The target was a tetratricopeptide repeat protein from Vibrio, possibly a single domain of it. Its binding site ran across several helices and their connecting loops, mixing hydrophobic side chains with polar and acidic ones.

Target sequence: MDNVEFHLAKAVIHYLSEEYADAESIFEKLSSDGNLEGRYHLASMHILSLTSKSSVRKGIELYQSAAESGHVNSQVELGNIYYEDIYRRPNLKKAKHWFARSPHIMINI

Starting nanobody: QVQLVESGGGLVQAGDSLRLACAASGITFSKYLMGWFRQAPGKEREYIARISPKGGITYYADSVKGRYTISRDNAKNTAYLQMNSLKPEDTANYYCAAISVDYGAINVGRYDYWGQGTQVTVSS

Predicted starting complex, target first:
Amino acid sequence: MDNVEFHLAKAVIHYLSEEYADAESIFEKLSSDGNLEGRYHLASMHILSLTSKSSVRKGIELYQSAAESGHVNSQVELGNIYYEDIYRRPNLKKAKHWFARSPHIMINI
Amino acid sequence: QVQLVESGGGLVQAGDSLRLACAASGITFSKYLMGWFRQAPGKEREYIARISPKGGITYYADSVKGRYTISRDNAKNTAYLQMNSLKPEDTANYYCAAISVDYGAINVGRYDYWGQGTQVTVSS
């Protein structure tokens, strides 16, 4: 209880303080340990280019991994990424696939 | 109200340089990641560059890497795109866009604000 929840809270505090390298380090550890919430946040930091380690490709790979494991917010974000042509060529088939697997999110697209 | 206003476009010759600017108002600029996009008539919009809120991290599409440089001046609430060695295929309407990084990563696949665009035309 205290290990994962504590480390997530600590990473968020670093993030909100714009201490992005420290936040990234904690999210990396959580992700490598299989924590999907940590992986989701790490993927988001990669997409947003918040550290020198950031890579759009790595962010998509991390979202993909978490989404395949059932992480709902990762499924939504991966759908958003494939729907928009912001980071790569749009893929509406993949966007619809991931949006449809997000039962808590209404699709208006 | 939020506005992003691009400027610096125009008609130039192949091999020329241009510097685009994106002036932002109505946001806390230093909390926004800034991106540049382009769209030629009849083509899909292309993501070409982005810069982190503090300016330390950049990304470039392969089509412009080595020729374009993105930068920002947070004191002036302005992002820039230096475009060198321009080619006719760089002809497009160029847009800047902004996405908040205040907290979390919800909706990172969608930029919050978009400019109206500035036309760049490169003749041979």

Residues are numbered sequentially along each chain, not by an antibody scheme, and all mutations were in the nanobody. Every structure and binding effect described here was computed, and none was measured.

The starting design was the first lead. Its CDR3 reached target helix residues including Tyr15, Leu48 and Glu77, its CDR2 met the target loop around Leu50, and its framework residues Phe37 and Tyr47 covered target Ile86.

Round 1 put arginine in place of Leu33, which lay against target Leu48, and isoleucine in place of Tyr111, which lay against target Ile86. The pair was predicted to impair binding, and no reliable complex emerged. A charge beside a hydrophobic contact may have been costly, but this round could not separate the mutations.

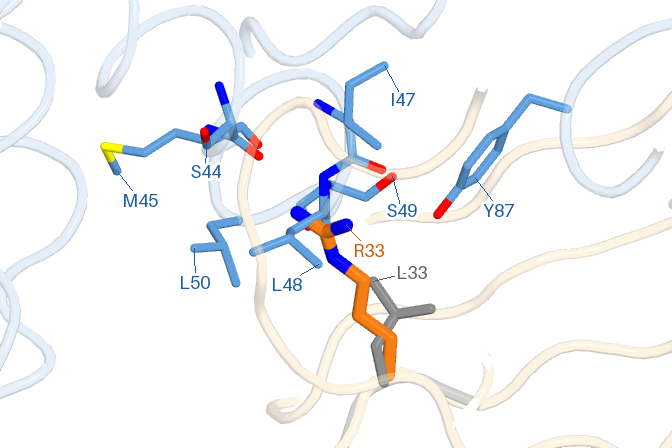
Arginine in place of Leu33, overlaid on the earlier pose near target Ile47, Leu48 and Tyr87, with the old side chain gray, the new one orange and target residues blue. These views use one predicted model apiece and draw its polar contacts as dashes; some don't hold up in repeat predictions, and the text doesn't count them.

Round 2 tried methionine in place of Val108 and asparagine in place of Gly109. The valine touched target Ile47 and Leu48 and made a backbone hydrogen bond to Glu77, while the glycine only grazed the surface around target Ile81. Binding was predicted to be impaired. The pose was uncertain, so crowding by two larger neighbors was only a possibility.

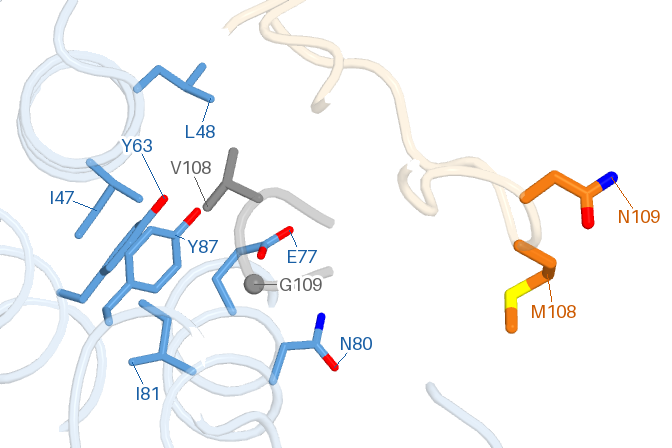
Methionine in place of Val108 and asparagine in place of Gly109, overlaid on the earlier pose near target Leu48, Glu77 and Ile81.

Round 3 combined glycine in place of Ser52, valine in place of Ile57, phenylalanine in place of Tyr103 and serine in place of Gly109. On the target, Ser52 had brushed Ser49, Ile57 had touched Ser49, Thr51 and Ser52, and Tyr103 had rested on Val12, Tyr15 and Leu16; Gly109 had made little contact. Together they were predicted to improve binding greatly, and the variant became the current lead.

Binder Phe103 now met target Val12, Tyr15 and His41, binder Ser109 reached target Ile81, and binder Lys54 gained target Tyr20. Val57 kept two of its target partners, Ser49 and Thr51, and Gly52 stayed peripheral. Dropping a hydroxyl may have suited the largely hydrophobic patch, and serine may have filled a small gap, but no mutation was isolated.

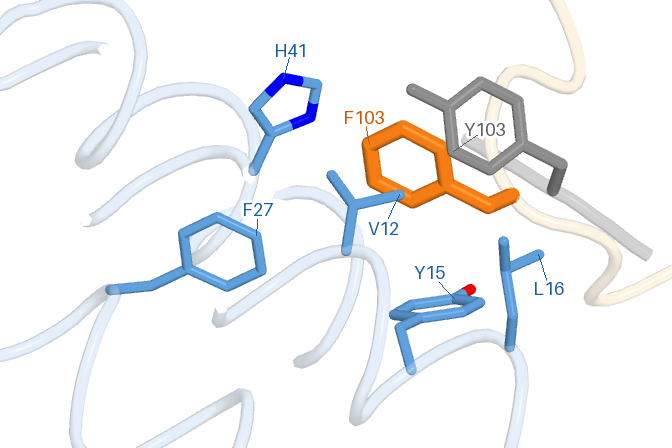
Phenylalanine in place of Tyr103, with target Val12, Tyr15, Leu16, Phe27 and His41.

Round 4 introduced arginine in place of Lys54, threonine in place of Ile99, threonine in place of Ser109 and tryptophan in place of Tyr111. The old residues touched target Tyr20, Leu48, Ile81 and Ile86, respectively. A large impairment of binding was predicted, with no dependable pose. Added polarity beside target Leu48 and added bulk elsewhere were both plausible causes.

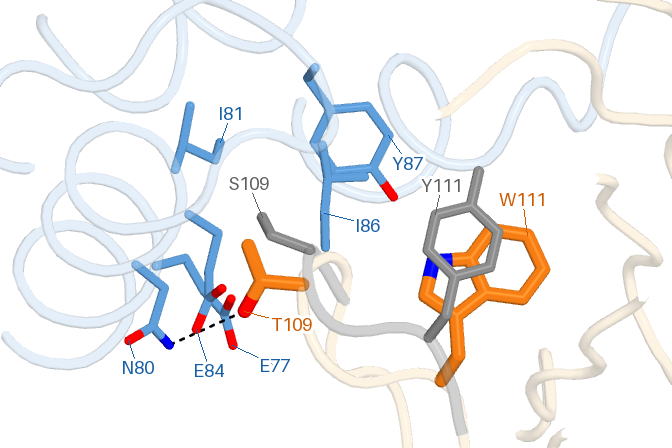
Threonine in place of Ser109 and tryptophan in place of Tyr111, with target Glu77, Ile81 and Ile86.

Round 5 used threonine in place of Ile99, valine in place of Asp102, leucine in place of Ile106 and methionine in place of Ser109. Ile99 and Ser109 sat against target Leu48 and Ile81, while Asp102 and Ile106 skimmed target Tyr15 and Glu77. This set was predicted to impair binding severely and could not be placed with confidence. As in the previous round, it made position 99 polar and enlarged position 109, leaving both under suspicion.

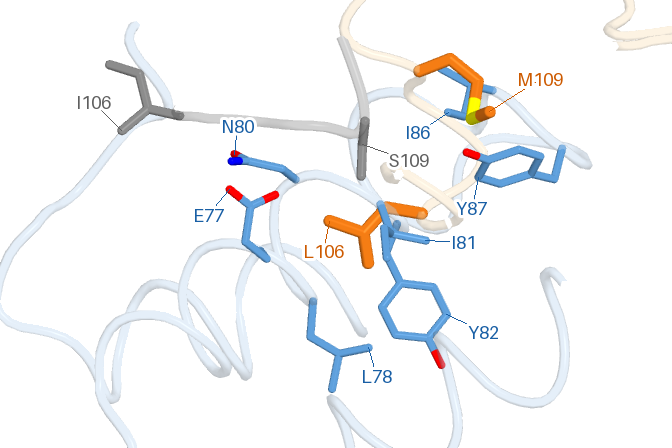
Methionine in place of Ser109 and leucine in place of Ile106, overlaid on the earlier pose near target Glu77, Asn80 and Ile81.

Round 6 tested arginine in place of Leu33 alone, at the contact with target Leu48. It was predicted to impair binding greatly. The arginine still touched Leu48 and formed hydrogen bonds to target Tyr87 and the Ile47 backbone, but binder Arg50 lost its Ile47 bond and its packing on Tyr87. The new arginine seemed to take over a neighbor's partners while bringing a second positive charge to a hydrophobic spot.

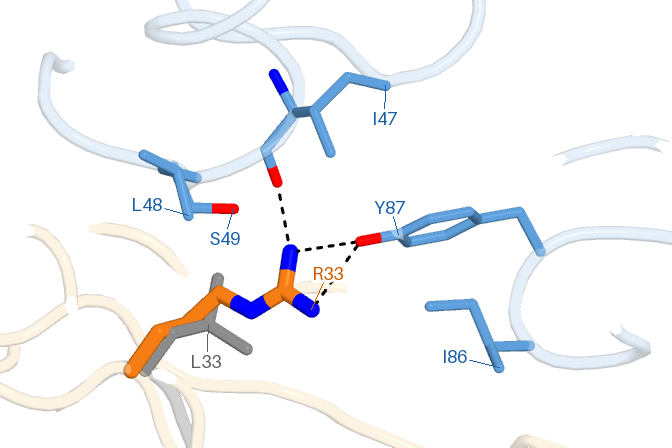
Arginine in place of Leu33, with target Ile47, Leu48 and Tyr87.

In round 7 came isoleucine in place of Leu33, again at target Leu48, and alanine in place of Val101, which covered target Leu48 and Leu50 and hydrogen-bonded to Tyr15 through its backbone. The predicted result was strongly impaired binding. Ile33 touched both target leucines, whereas Ala101 kept the backbone bond and touched neither. Losing the valine's hydrophobic cover was a likely cost, although the isoleucine could have contributed.

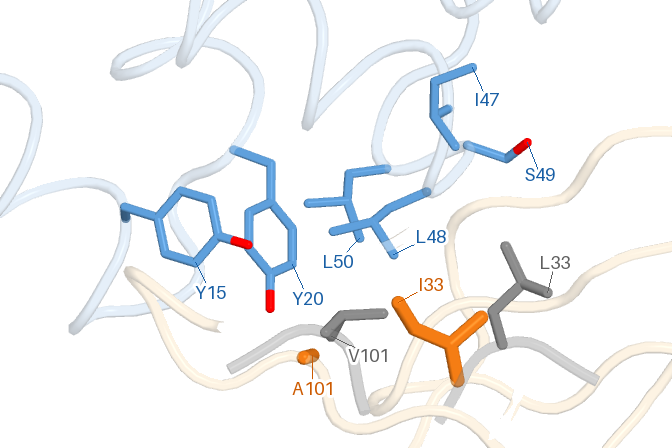
Alanine in place of Val101 and isoleucine in place of Leu33, with target Tyr15, Leu48 and Leu50.

Round 8 placed tyrosine in place of Val57 and methionine in place of each of Ser100, Val108 and Tyr111. On the target, Val57 touched Ser49 and Thr51, Ser100 grazed Leu48, Val108 touched Ile47 and Leu48, and Tyr111 touched Ile86. Binding was predicted to be heavily impaired. Tyr57 shifted toward target Leu50 and Ser52, Met100 found no stable partner, Met108 traded target Ile47 for Ser44, and Met111 stayed on target Ile86. Binder Arg50 and Lys54 also lost contacts, suggesting that the new side chains disturbed the wider fit.

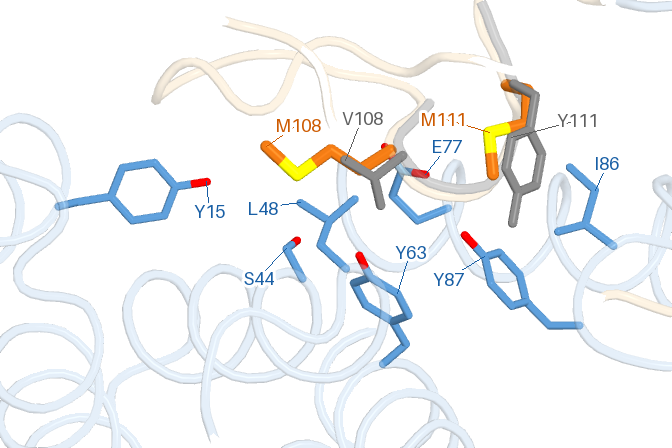
Methionine in place of both Val108 and Tyr111, with target Ser44, Leu48, Glu77 and Ile86.

Round 9 brought glycine in place of Arg50, proline in place of Lys54, leucine in place of Phe103 and tryptophan in place of Ser109. Arg50 had hydrogen-bonded to target Ile47, Ser49 and Tyr87; the others had touched target Tyr20, the Val12 patch and Ile81, respectively. The combination was predicted to impair binding sharply and gave no trustworthy pose. Removing the arginine's bonds or fitting a large ring into a serine's space could each have been responsible.

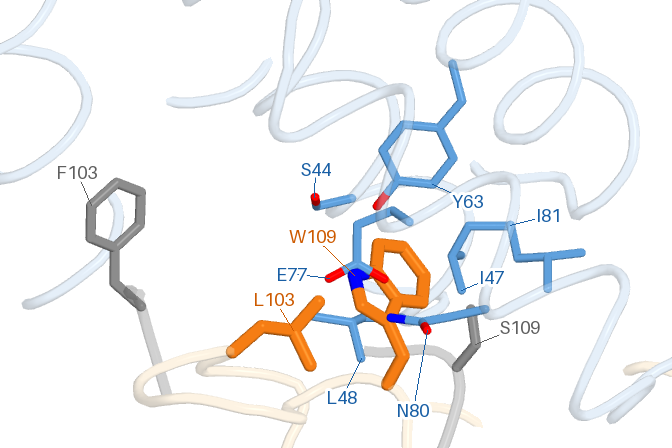
Tryptophan in place of Ser109 and leucine in place of Phe103, overlaid on the earlier pose with target Leu48, Glu77 and Ile81.

Round 10 tried tyrosine in place of Val57, methionine in place of Tyr59, proline in place of Phe103 and arginine in place of Asn107. The first two positions touched target Ser49, Thr51 and Val56, Phe103 covered the target's Val12 patch, and Asn107 hydrogen-bonded to target Glu77 and Asn80. Predicted binding was greatly impaired, and the pose was unresolved. Proline would remove the aromatic contact and might bend CDR3, one of several possible causes.

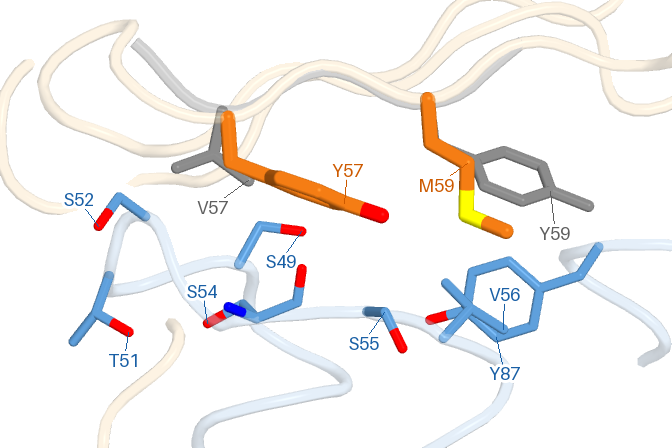
Tyrosine in place of Val57 and methionine in place of Tyr59, overlaid on the earlier pose near target Ser49, Thr51 and Val56.

Round 11 paired valine in place of Ile99, at target Leu48, with isoleucine in place of Tyr111, at target Ile86. These were predicted to improve binding, and both passed into the current lead. Each kept its partner. Binder Arg45 gained a hydrogen bond to the target Asp85 backbone and binder Arg110 settled against target Asn80, although binder Arg50 lost its Ile47 bond and Tyr87 packing, and binder Glu44 approached the like-charged Asp85. Smaller hydrophobic side chains may have let the target's acidic loop sit differently, but neither mutation could be credited alone.

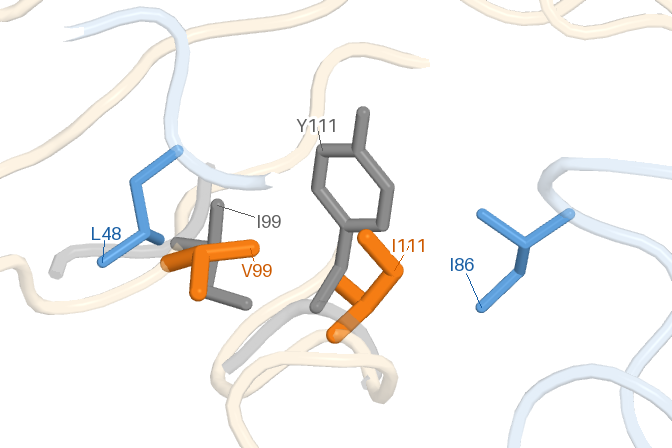
Isoleucine in place of Tyr111 and valine in place of Ile99, with target Leu48 and Ile86.

Round 12 tested phenylalanine in place of Arg110, which touched target Asn80 and formed a salt bridge with Glu84. This single mutation was predicted to impair binding greatly. The ring still touched both residues, but the salt bridge vanished, as did binder Arg45's bond to target Asp85. Packing apparently could not replace a positive charge at this acidic edge.

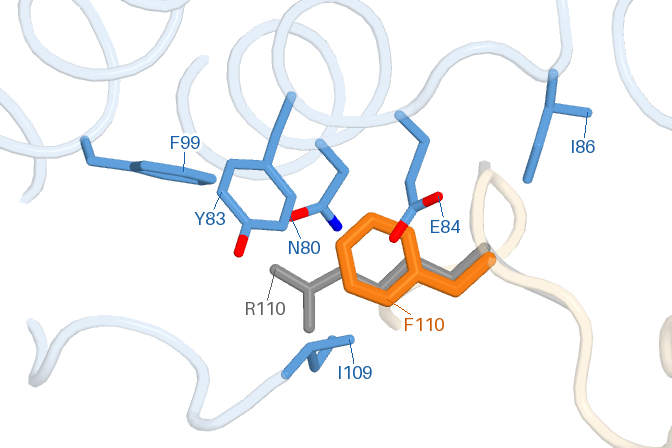
Phenylalanine in place of Arg110, with target Asn80, Glu84 and Ile86.

Round 13 combined histidine in place of Gly52, phenylalanine in place of Lys54, tryptophan in place of Ala105 and glutamate in place of Ser109. Gly52 and Ala105 grazed target Ser49 and Tyr40, Lys54 held target Glu18 and Tyr20, and Ser109 by now hydrogen-bonded to target Glu77. The prediction was for severely impaired binding, without a credible pose. Glutamate could have repelled target Glu77, and the three new rings could have crowded the interface.

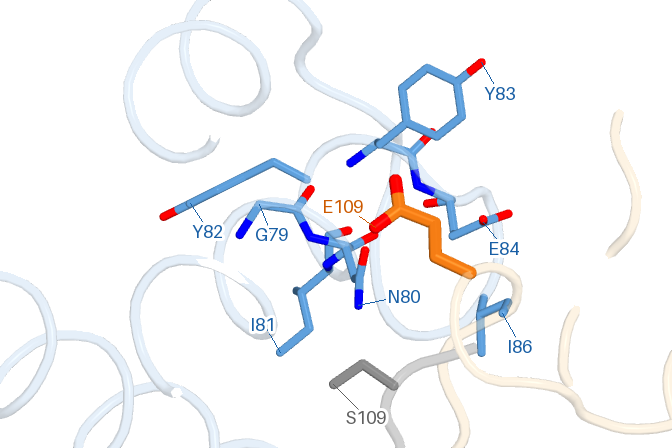
Glutamate in place of Ser109, overlaid on the earlier pose near target Asn80, Ile81 and Glu84.

Round 14 used lysine in place of Gly52, methionine in place of Phe103, alanine in place of Ser109 and serine in place of Arg110. The old residues respectively brushed target Ser49, covered the Val12 patch, bonded to Glu77 and paired with Glu84. They gave way to a variant predicted to impair binding greatly, with no firm pose. Losing the side chains that engaged both target glutamates was a plausible explanation.

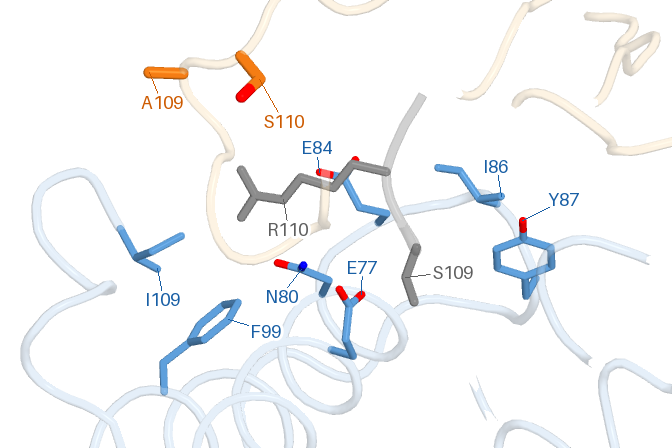
Alanine in place of Ser109 and serine in place of Arg110, overlaid on the earlier pose near target Glu77, Asn80 and Glu84.

Round 15 put aspartate in place of Gly56, which had no lasting contact with the target. Binding was predicted to improve, making this variant the current lead. The aspartate had no stable target partner either, and binder Lys54 stopped packing against target Glu18. The contacts did not explain the gain.

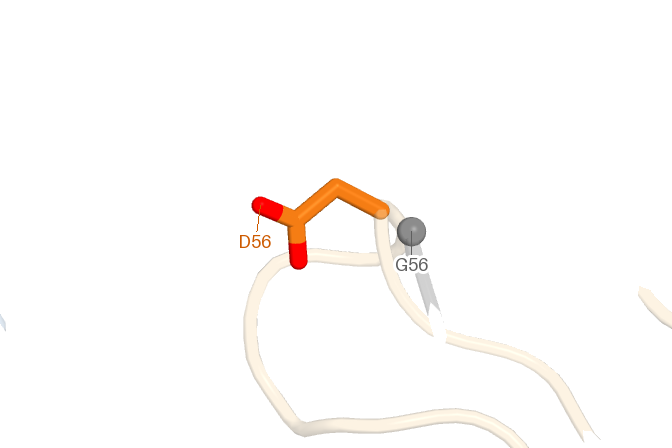
Aspartate in place of Gly56, with no target residue near enough to be drawn.

Round 16 paired asparagine in place of Gly52, at the edge of target Ser49, with methionine in place of Phe103, on target Val12, Tyr15 and His41. The pair was predicted to impair binding. Met103 kept all three partners, and Asn52 merely brushed target Ser49 and Leu50. A flexible chain may have filled the patch less well than a flat ring, or CDR2 may have needed the glycine.

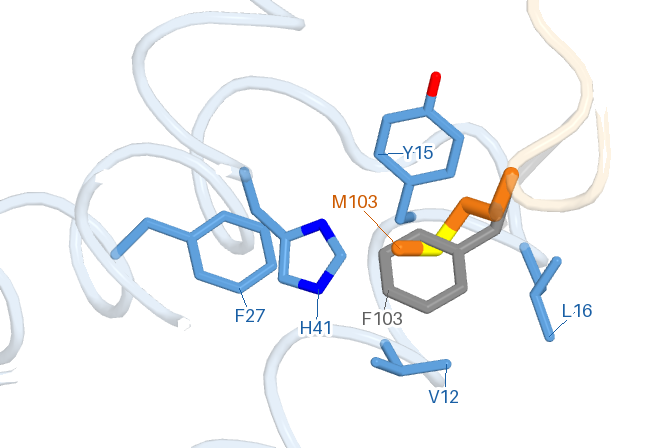
Methionine in place of Phe103, with target Val12, Tyr15 and His41.

Round 17 tried tyrosine in place of Asn107, whose backbone bonded to target Glu77 and whose side chain bonded to target Asn80. Impaired binding was predicted. The tyrosine kept the backbone bond and reached target Val76 but lost the bond to Asn80, which probably mattered more than the added hydrophobic contact.

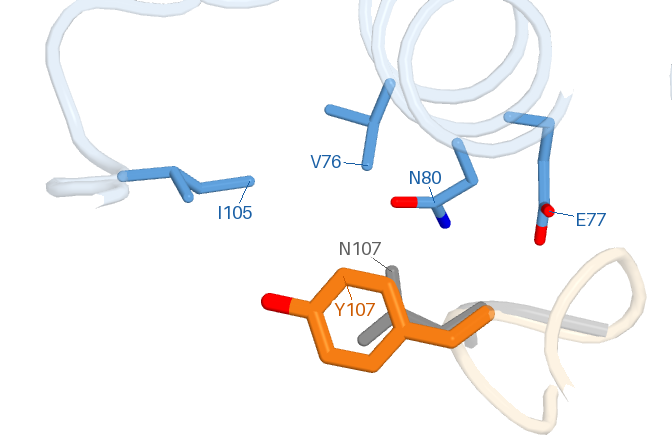
Tyrosine in place of Asn107, with target Val76, Glu77 and Asn80.

Round 18 tested leucine in place of Val57, which rested on target Thr51. The mutation was predicted to impair binding. Leucine also reached target Ser52, and binder Tyr59 gained a hydrogen bond to the Thr51 backbone. These gains did not explain the result, though a compact side chain may simply have suited this polar loop better.

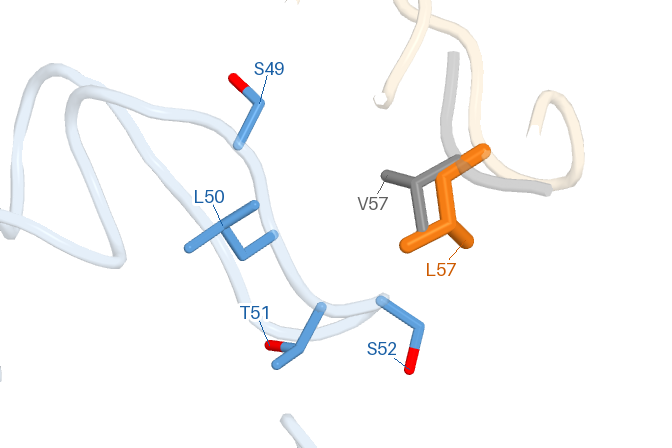
Leucine in place of Val57, with target Ser49, Leu50, Thr51 and Ser52.

The best design overall came from round 15 and carried Gly52, Asp56, Val57, Val99, Phe103, Ser109 and Ile111. It was predicted to improve binding greatly over the start, with a confidently modelled interface.

Final nanobody: QVQLVESGGGLVQAGDSLRLACAASGITFSKYLMGWFRQAPGKEREYIARIGPKGDVTYYADSVKGRYTISRDNAKNTAYLQMNSLKPEDTANYYCAAVSVDFGAINVSRIDYWGQGTQVTVSS

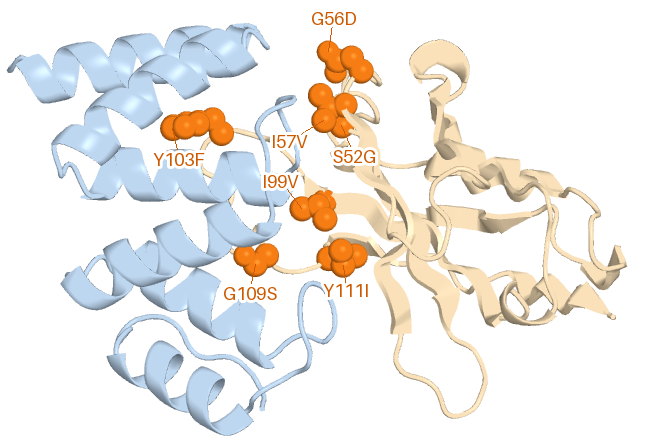
The final complex, with the target pale blue, the nanobody pale orange and side chains that differ from the start as orange spheres.

The predictions favored a close-fitting hydrophobic center. Binder Leu33, Val99, Val101 and Val108 surrounded target Leu48, binder Phe103 covered target Val12, Tyr15 and His41, and binder Phe37, Tyr47 and Ile111 enclosed target Ile86. Around this center they favored polar partners: binder Arg110 for target Glu84, Asn107 for Asn80, a small Ser109 for Glu77, Arg50 for Ser49 and Lys54 for the Glu18 backbone. In CDR2, valine at 57 and aspartate at 56 were preferred, the latter for no evident reason.

Single mutations argued against arginine at binder position 33, aromatic replacements at 107 or 110, and leucine at 57. Bulk at 52 or 109, threonine at 99 and alanine at 101 were disfavored only in combinations, so those cautions were less certain. Extra contacts alone did not ensure better predicted binding.